# Fitting an antibody to a biotin carrier protein

How does an antibody cover exposed methionines while accommodating the charged lysine between them? The methionines suit a nonpolar pocket, but a lysine drawn away from water needs polar partners. This is the problem posed by the biotin carboxyl carrier protein subunit of acetyl-CoA carboxylase from Peptoniphilaceae.

Target sequence: MILRAPLPGKILRLCFKSGEEVKKGDVLCILESMKMEISISAPIGGVLQWKVDEGAVVMRGEIITAVNPR

Starting antibody Fv: VH: QVQLVQSGAEVKKPGSSVKVSCKASGYTFEWYYISWVRQAPGQGLEYLGIIAPELGIINYNEKFKGRVTITADKSTSTAYMELSSLRSEDTAVYYCARGDPGSYGTDIAFDVWGQGTMVTVSS VL: DVVMTQSPLSLPVTLGQPASISCRSSQSLVDSMGKTDLYWFQQRPGQSPRRLIYEASKRDSGVPDRFSGSGSGTDFTLKISRVEAEDVGVYYCMQDLELPYTFGQGTKLEIK

The two are predicted to dock like this:
Amino acid sequence: MILRAPLPGKILRLCFKSGEEVKKGDVLCILESMKMEISISAPIGGVLQWKVDEGAVVMRGEIITAVNPR
Amino acid sequence: QVQLVQSGAEVKKPGSSVKVSCKASGYTFEWYYISWVRQAPGQGLEYLGIIAPELGIINYNEKFKGRVTITADKSTSTAYMELSSLRSEDTAVYYCARGDPGSYGTDIAFDVWGQGTMVTVSS
Amino acid sequence: DVVMTQSPLSLPVTLGQPASISCRSSQSLVDSMGKTDLYWFQQRPGQSPRRLIYEASKRDSGVPDRFSGSGSGTDFTLKISRVEAEDVGVYYCMQDLELPYTFGQGTKLEIK
């Protein structure tokens, strides 16, 4: 499953490494938008693969990660 | 045209609550932010909080700790601000205003304002 | 919180003359991208505020070129090159460097 940025902003923190298993509801990264910190959570459990780095500037709809169920 | 239309004036007693609505039109509601600002008679502007309607994520000014509740309804393109435990010093015009997140580094605040809602708190 | 201080608080001006309003912040308003997070708003009598200037010096769409913003760091100025009758109102500086957003006290511009 592909996750996209819901709003434009900057990736402040990646909370997991690529290859780690996550659970539904885990906070995957923190996006800064309009000076607010926005938590992006896993919609399903699975193995995480990042498509962006910390500090990346992302547009609305830009791919940020994949979460693949086992 | 981009427009924010607020609910009408309210007269309230101390200790009660008020809920002001802000209906957005002319743009994609969930792509923007809504902030709330108030202005007591003859006074300056004061920030209350901001919501990202797409996610329901909110920041409140801590000065209003626990008294302000901001919500949004995407299906009606409407934001709400509720102030509880009203006091006479809460008498003010309450404004909603739109924030444009743009791309990072081009975000701009308060590009469109509602017409204001007068809330009068008196016994 | 970032404190915004305006001066003067009252500004009587003769029609056609220049006006200058000062705003000082308690800390630098330059963000991590090099953007200066400073705005100017105009509030005409009985109206909602209107944004005039963003990023300290950029005029909003439809704002007359007699309005200009300048400054950097902590010291900012709004100038009106020739005051017109429609410019009567209260002018506010504001920062959005960090939450909560904060405003200056306002400067009331009047025609004398």
């Amino acid at each position: 499953m592909i996750l996209r940025a819901p709003l434009p902003g900057k990736i402040l923190r990646l909370c997991f490494k690529s290859g780690e298993e996550v659970k539904k509801g885990d906070v995957l990264c923190i996006l800064e938008s309009m000076k607010m910190e926005i938590s992006i959570s896993a919609p399903i459990g699975g193995v995480l693969q990042w498509k962006v780095d910390e500090g990346a500037v992302v547009m609305r709809g830009e791919i940020i990660t994949a979460v693949n169920p086992r | 045209q981009v427009q924010l239309v607020q609910s009408g004036a309210e007269v309230k007693k101390p200790g009660s609550s008020v809920k002001v609505s802000c209906k957005a039109s002319g743009y994609t509601f969930e792509w923007y932010y809504i902030s709330w600002v108030r202005q007591a008679p003859g006074q300056g502007l004061e920030y209350l909080g901001i919501i990202a309607p797409e996610l329901g994520i909110i920041n409140y000014n801590e000065k209003f700790k626990g008294r302000v509740t901001i919500t949004a309804d995407k299906s009606t393109s409407t934001a709400y601000m509720e102030l509880s435990s009203l006091r006479s010093e809460d008498t003010a015009v309450y404004y909603c205003a739109r924030g444009d997140p743009g791309s990072y580094g081009t975000d701009i605040a308060f590009d469109v304002w509602g017409q204001g809602t007068m809330v009068t708190v008196s016994s | 919180d970032v404190v915004m201080t305006q001066s003067p608080l009252s500004l009587p001006v003769t029609l056609g003359q220049p006006a200058s309003i000062s705003c000082r912040s308690s800390q630098s308003l330059v963000d991590s991208m090099g953007k200066t997070d400073l705005y100017w708003f105009q509030q005409r009598p009985g109206q909602s505020p209107r944004r005039l200037i963003y990023e300290a010096s950029k005029r909003d769409s439809g704002v007359p070129d007699r309005f200009s913003g300048s400054g950097s760091g902590t010291d900012f100025t709004l100038k009106i090159s020739r005051v017109e009758a429609e410019d009567v109102g209260v002018y506010y500086c504001m920062q959005d460097l960090e939450l909560p957003y904060t405003f200056g006290q306002g400067t009331k511009l009047e025609i004398k």

All structures and binding effects here come from computation rather than measurement. Residues are numbered sequentially along each chain. Each step makes one swap in the parent sequence, meaning the best design so far.

## Heavy CDR3 and light CDR1

We begin with heavy p.Asp107Thr. The CDR3 aspartate rests against target Met34 and forms a salt bridge with target Lys35. Engineered into the parent sequence, the swap is predicted to loosen binding. The variant cannot be placed reliably on the target, so loss of the charge pair is only a plausible explanation.

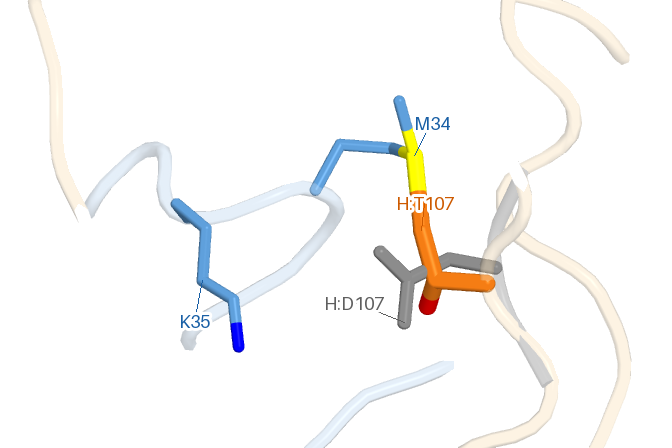
Heavy p.Asp107Thr beside target Met34 and Lys35, with the old side chain gray, the new one orange and target residues blue. Dashes in these pictures mark polar contacts in a single prediction; only those that persist from model to model count as bonds in the text.

Heavy p.Ile108Val shortens the neighbouring residue, which only grazes target Met34. After this swap, the antibody is expected to bind about as before. Valine is just as peripheral, and although heavy Leu55 loses contact with target Ile38, the missing carbon appears to matter little.

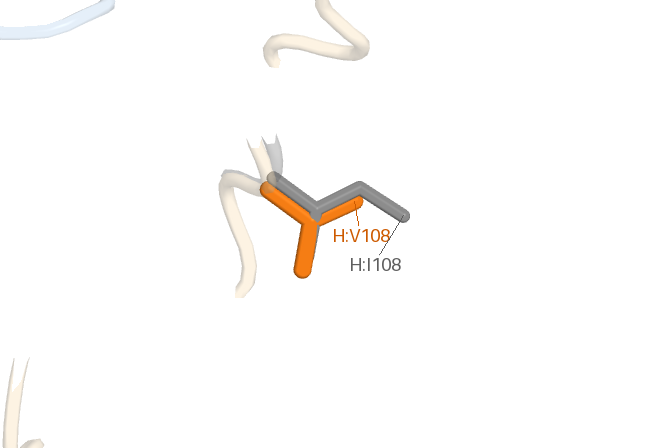
The site of heavy p.Ile108Val, with no target residue near enough to draw.

Heavy p.Tyr104Ile replaces a tyrosine that lies against target Gly9, Lys10, Glu32 and Val57 and hydrogen-bonds to that glutamate. Bearing isoleucine, the antibody binds with roughly unchanged predicted strength. The new residue makes no lasting target contact, which suggests that the tyrosine's broad footprint brings little net benefit.

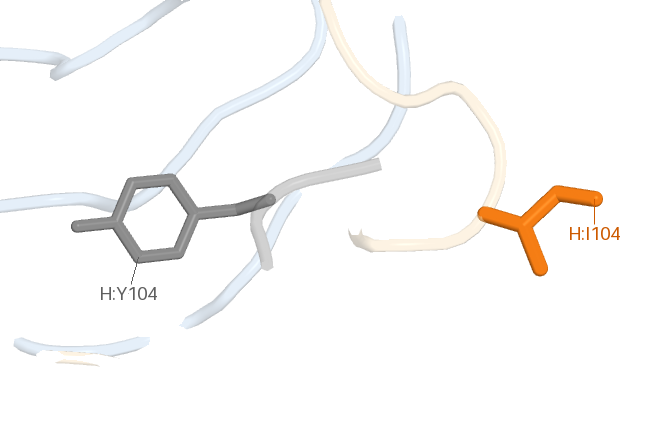
Heavy p.Tyr104Ile, with the old binder overlaid on the new pose and no target residue in drawing range.

In light CDR1, p.Asp37Glu lengthens an acid that pairs with target Lys35. Introduced into the parent sequence, it essentially preserves modelled binding. Glutamate keeps the salt bridge, and heavy Asn59 now meets target Met36. The flexible lysine can probably accommodate either length of acid.

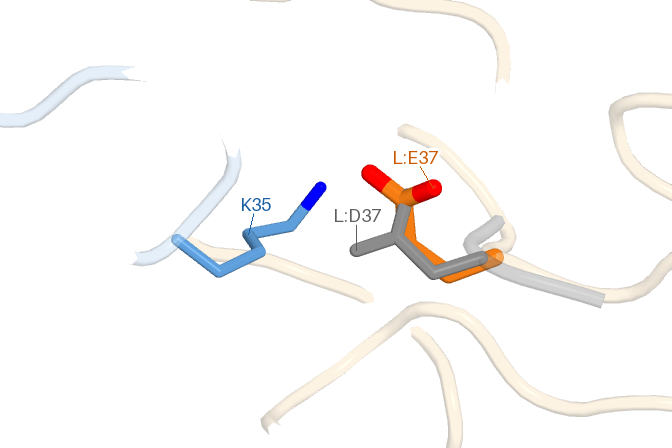
Light p.Asp37Glu beside target Lys35.

Heavy p.Ile108Tyr puts an aromatic ring where isoleucine skims target Met34. After this swap, the antibody is predicted to bind tighter, and the variant becomes the parent sequence. Tyrosine itself still hardly reaches the methionine. Heavy Tyr104, however, gains target Met59 while giving up target Gly9, Lys10 and its hydrogen bond to target Glu32. The larger residue may settle the loop differently, in a way valine does not.

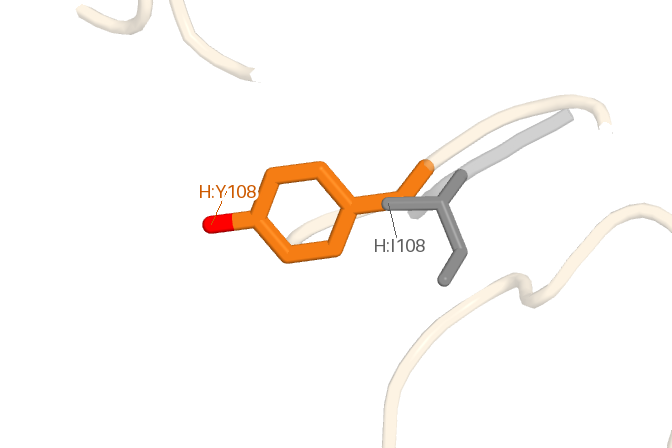
The site of heavy p.Ile108Tyr, with no target residue close enough to show.

## The pocket around target Met34

In heavy CDR1, p.Tyr33Thr removes a ring that contacts target Leu7, Ser33, Met34 and Met36. The tyrosine also hydrogen-bonds to that serine's side chain and backbone. Bearing threonine, the antibody is computed to bind far less strongly. Threonine reaches only target Met34. Heavy Ile50, heavy Leu55 and light Leu99 also lose contacts, though heavy Tyr104 gains target Val57. A small side chain probably leaves the pocket underfilled.

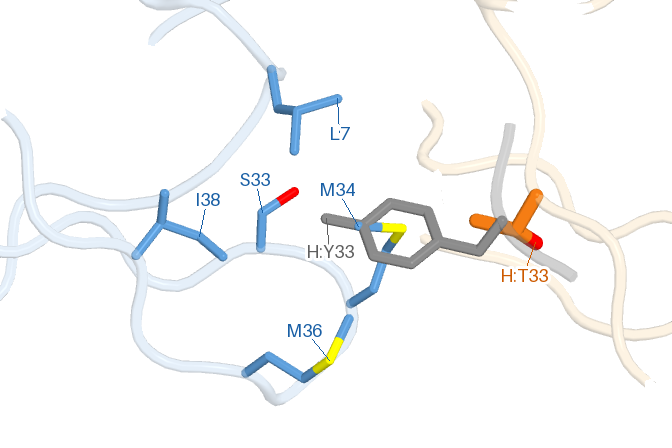
Heavy p.Tyr33Thr among target Leu7, Ser33, Met34, Met36 and Ile38.

Heavy p.Ala109Val enlarges a CDR3 residue at the fringe of target Met34. Built into the parent sequence, it loosens predicted binding. Valine now presses against the methionine, but light Met33 parts from target Val57. The branched side chain may crowd the pocket and disturb the fit elsewhere.

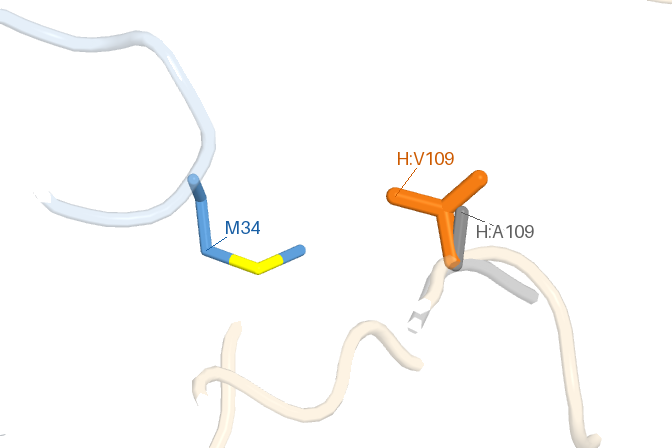
Heavy p.Ala109Val beside target Met34.

Heavy p.Asp107Ser returns to the aspartate that touches target Met34 and pairs with target Lys35. After this swap, the antibody is expected to bind more loosely. Serine keeps the methionine contact and heavy Asn59 gains target Met36, but the salt bridge is gone. Since threonine also fares worse, the negative charge is the likely missing ingredient.

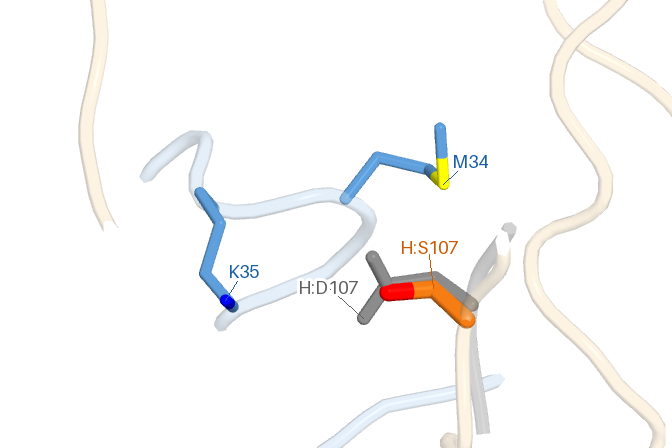
Heavy p.Asp107Ser with target Met34 and Lys35.

Heavy p.Tyr33Phe removes the hydroxyl that bonds to target Ser33, leaving the ring that sits among target Leu7, Met34 and Met36. Bearing phenylalanine, the antibody is predicted to bind more strongly, and the swap is carried forward. The ring keeps all its packing partners without the hydrogen bonds. Read alongside threonine, this suggests that the ring does the work, while the hydroxyl may not repay the cost of leaving water.

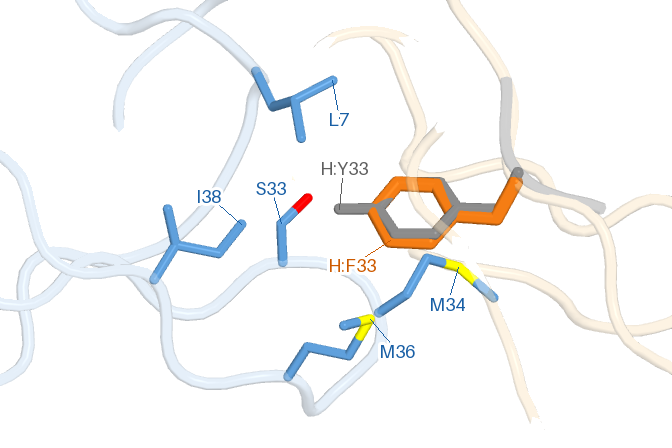
Heavy p.Tyr33Phe among target Leu7, Ser33, Met34, Met36 and Ile38.

## The rim and neighbouring loop positions

Heavy p.Trp31Gln exchanges a CDR1 tryptophan that leans on target Arg60 for a smaller, polar residue. Engineered into the parent sequence, it leaves computed binding about the same, and tryptophan stays. Glutamine also lies against the arginine and hydrogen-bonds to it through the backbone, so an aromatic ring seems dispensable here.

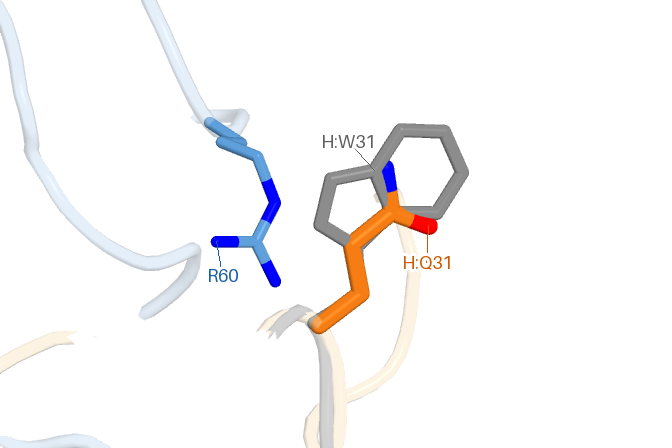
Heavy p.Trp31Gln beside target Arg60.

Heavy p.Asp100Ile replaces a CDR3 acid that scarcely meets target Met34. After this swap, the antibody is predicted to bind far more loosely. Isoleucine is equally marginal, but heavy Pro101 comes off target Met34. Heavy Asp107 loses its salt bridge to target Lys35 and gains a hydrogen bond to the methionine's backbone. Heavy Asp100 probably holds the loop in a shape that positions these neighbours.

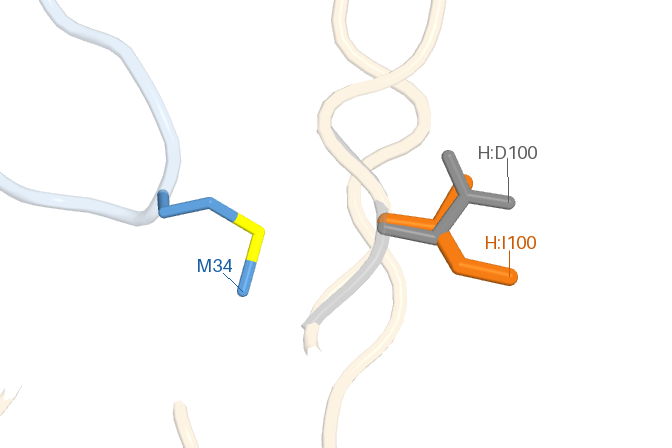
Heavy p.Asp100Ile near target Met34.

In heavy CDR2, p.Ile58Ala trims a residue that only brushes target Met36. Bearing alanine, the antibody binds more strongly in the model, and this becomes the parent sequence. Alanine remains peripheral, while heavy Ile50 loses target Met36 and heavy Ile57 loses target Ile38. These contacts do not explain the gain.

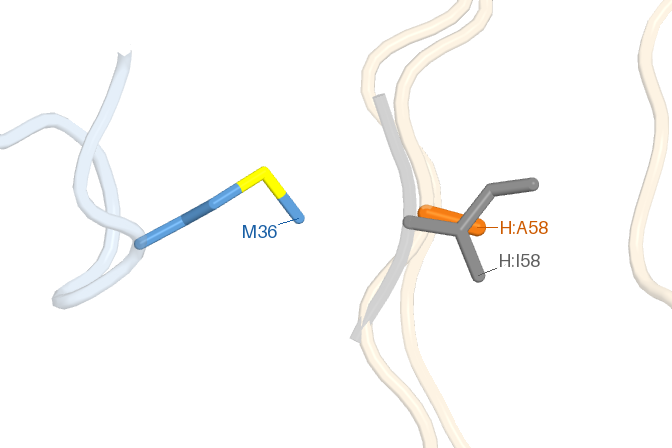
Heavy p.Ile58Ala near target Met36.

Heavy p.Ser103Val alters a CDR3 serine in glancing contact with target Met59. Placed in the parent sequence, it roughly preserves predicted binding and is not retained. Valine approaches target Pro8, Val58, Met59 and Arg60 without settling against them, so it probably buries little of its added surface.

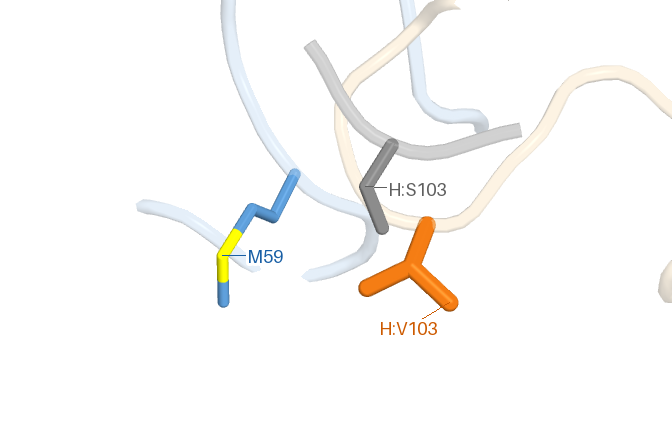
Heavy p.Ser103Val near target Met59.

Heavy p.Trp31Met revisits the tryptophan that rests on target Arg60 and, in this parent sequence, bonds to it through the backbone. After the swap, the antibody is expected to bind more loosely. Methionine keeps these interactions, and heavy Ile50 and Asn59 gain target Met36. The contacts leave unclear why glutamine is tolerated and methionine is not.

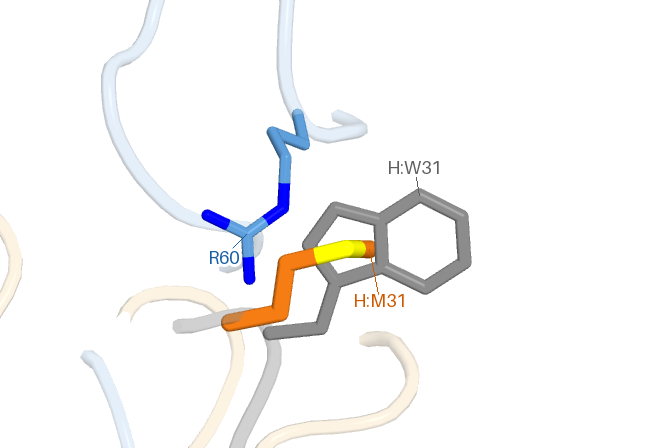
Heavy p.Trp31Met beside target Arg60.

Heavy p.Tyr32Gly strips the side chain from a CDR1 residue with no persistent target contact. Bearing glycine, the antibody is computed to bind less strongly. Glycine makes no steady contact either, so the effect is presumably indirect, perhaps a more mobile loop between heavy Trp31 and Phe33.

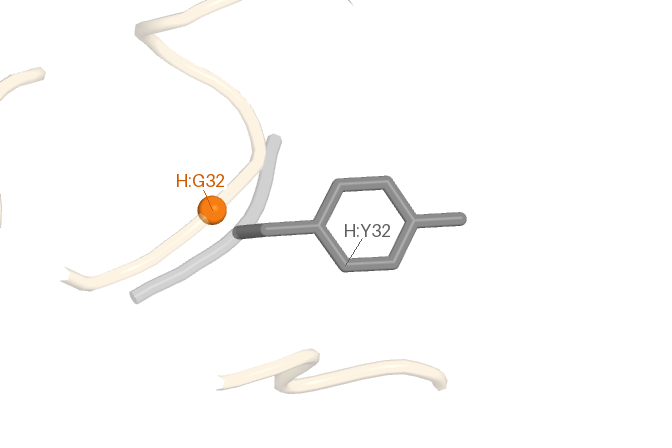
The site of heavy p.Tyr32Gly, with no target residue near enough to draw.

## The whole interface

The best design combines heavy p.Tyr33Phe, p.Ile58Ala and p.Ile108Tyr. Its predicted binding is far better than that of the start, and its interface is modelled with confidence.

Its sequence: VH: QVQLVQSGAEVKKPGSSVKVSCKASGYTFEWYFISWVRQAPGQGLEYLGIIAPELGIANYNEKFKGRVTITADKSTSTAYMELSSLRSEDTAVYYCARGDPGSYGTDYAFDVWGQGTMVTVSS VL: DVVMTQSPLSLPVTLGQPASISCRSSQSLVDSMGKTDLYWFQQRPGQSPRRLIYEASKRDSGVPDRFSGSGSGTDFTLKISRVEAEDVGVYYCMQDLELPYTFGQGTKLEIK

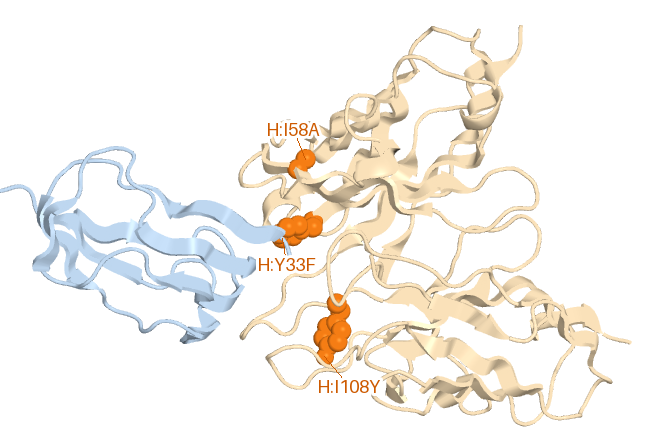
The final complex, with the target pale blue, the binder pale orange and the side chains that differ from the start as orange spheres.

The predictions favor a nonpolar pocket for the target's methionines with acids beside it for the lysine. Heavy position 33 wants an aromatic ring, preferably phenylalanine, against target Leu7, Met34 and Met36. Heavy Leu55, Ile57 and Pro101 and light Leu99 supply further packing, though none is varied here. Target Lys35 is best served by aspartate at heavy 107, with either acid at light 37. At the rim, tryptophan or glutamine at heavy 31 suits target Arg60, and heavy 103 and 104 tolerate the swaps tried.

Positions with little direct contact matter too. In the heavy chain, the predictions favor Tyr32, Ala58, Asp100, Tyr108 and Ala109. They argue against shrinking heavy 33, neutralizing heavy 100 or 107, enlarging heavy 109, or placing methionine at heavy 31 or glycine at heavy 32.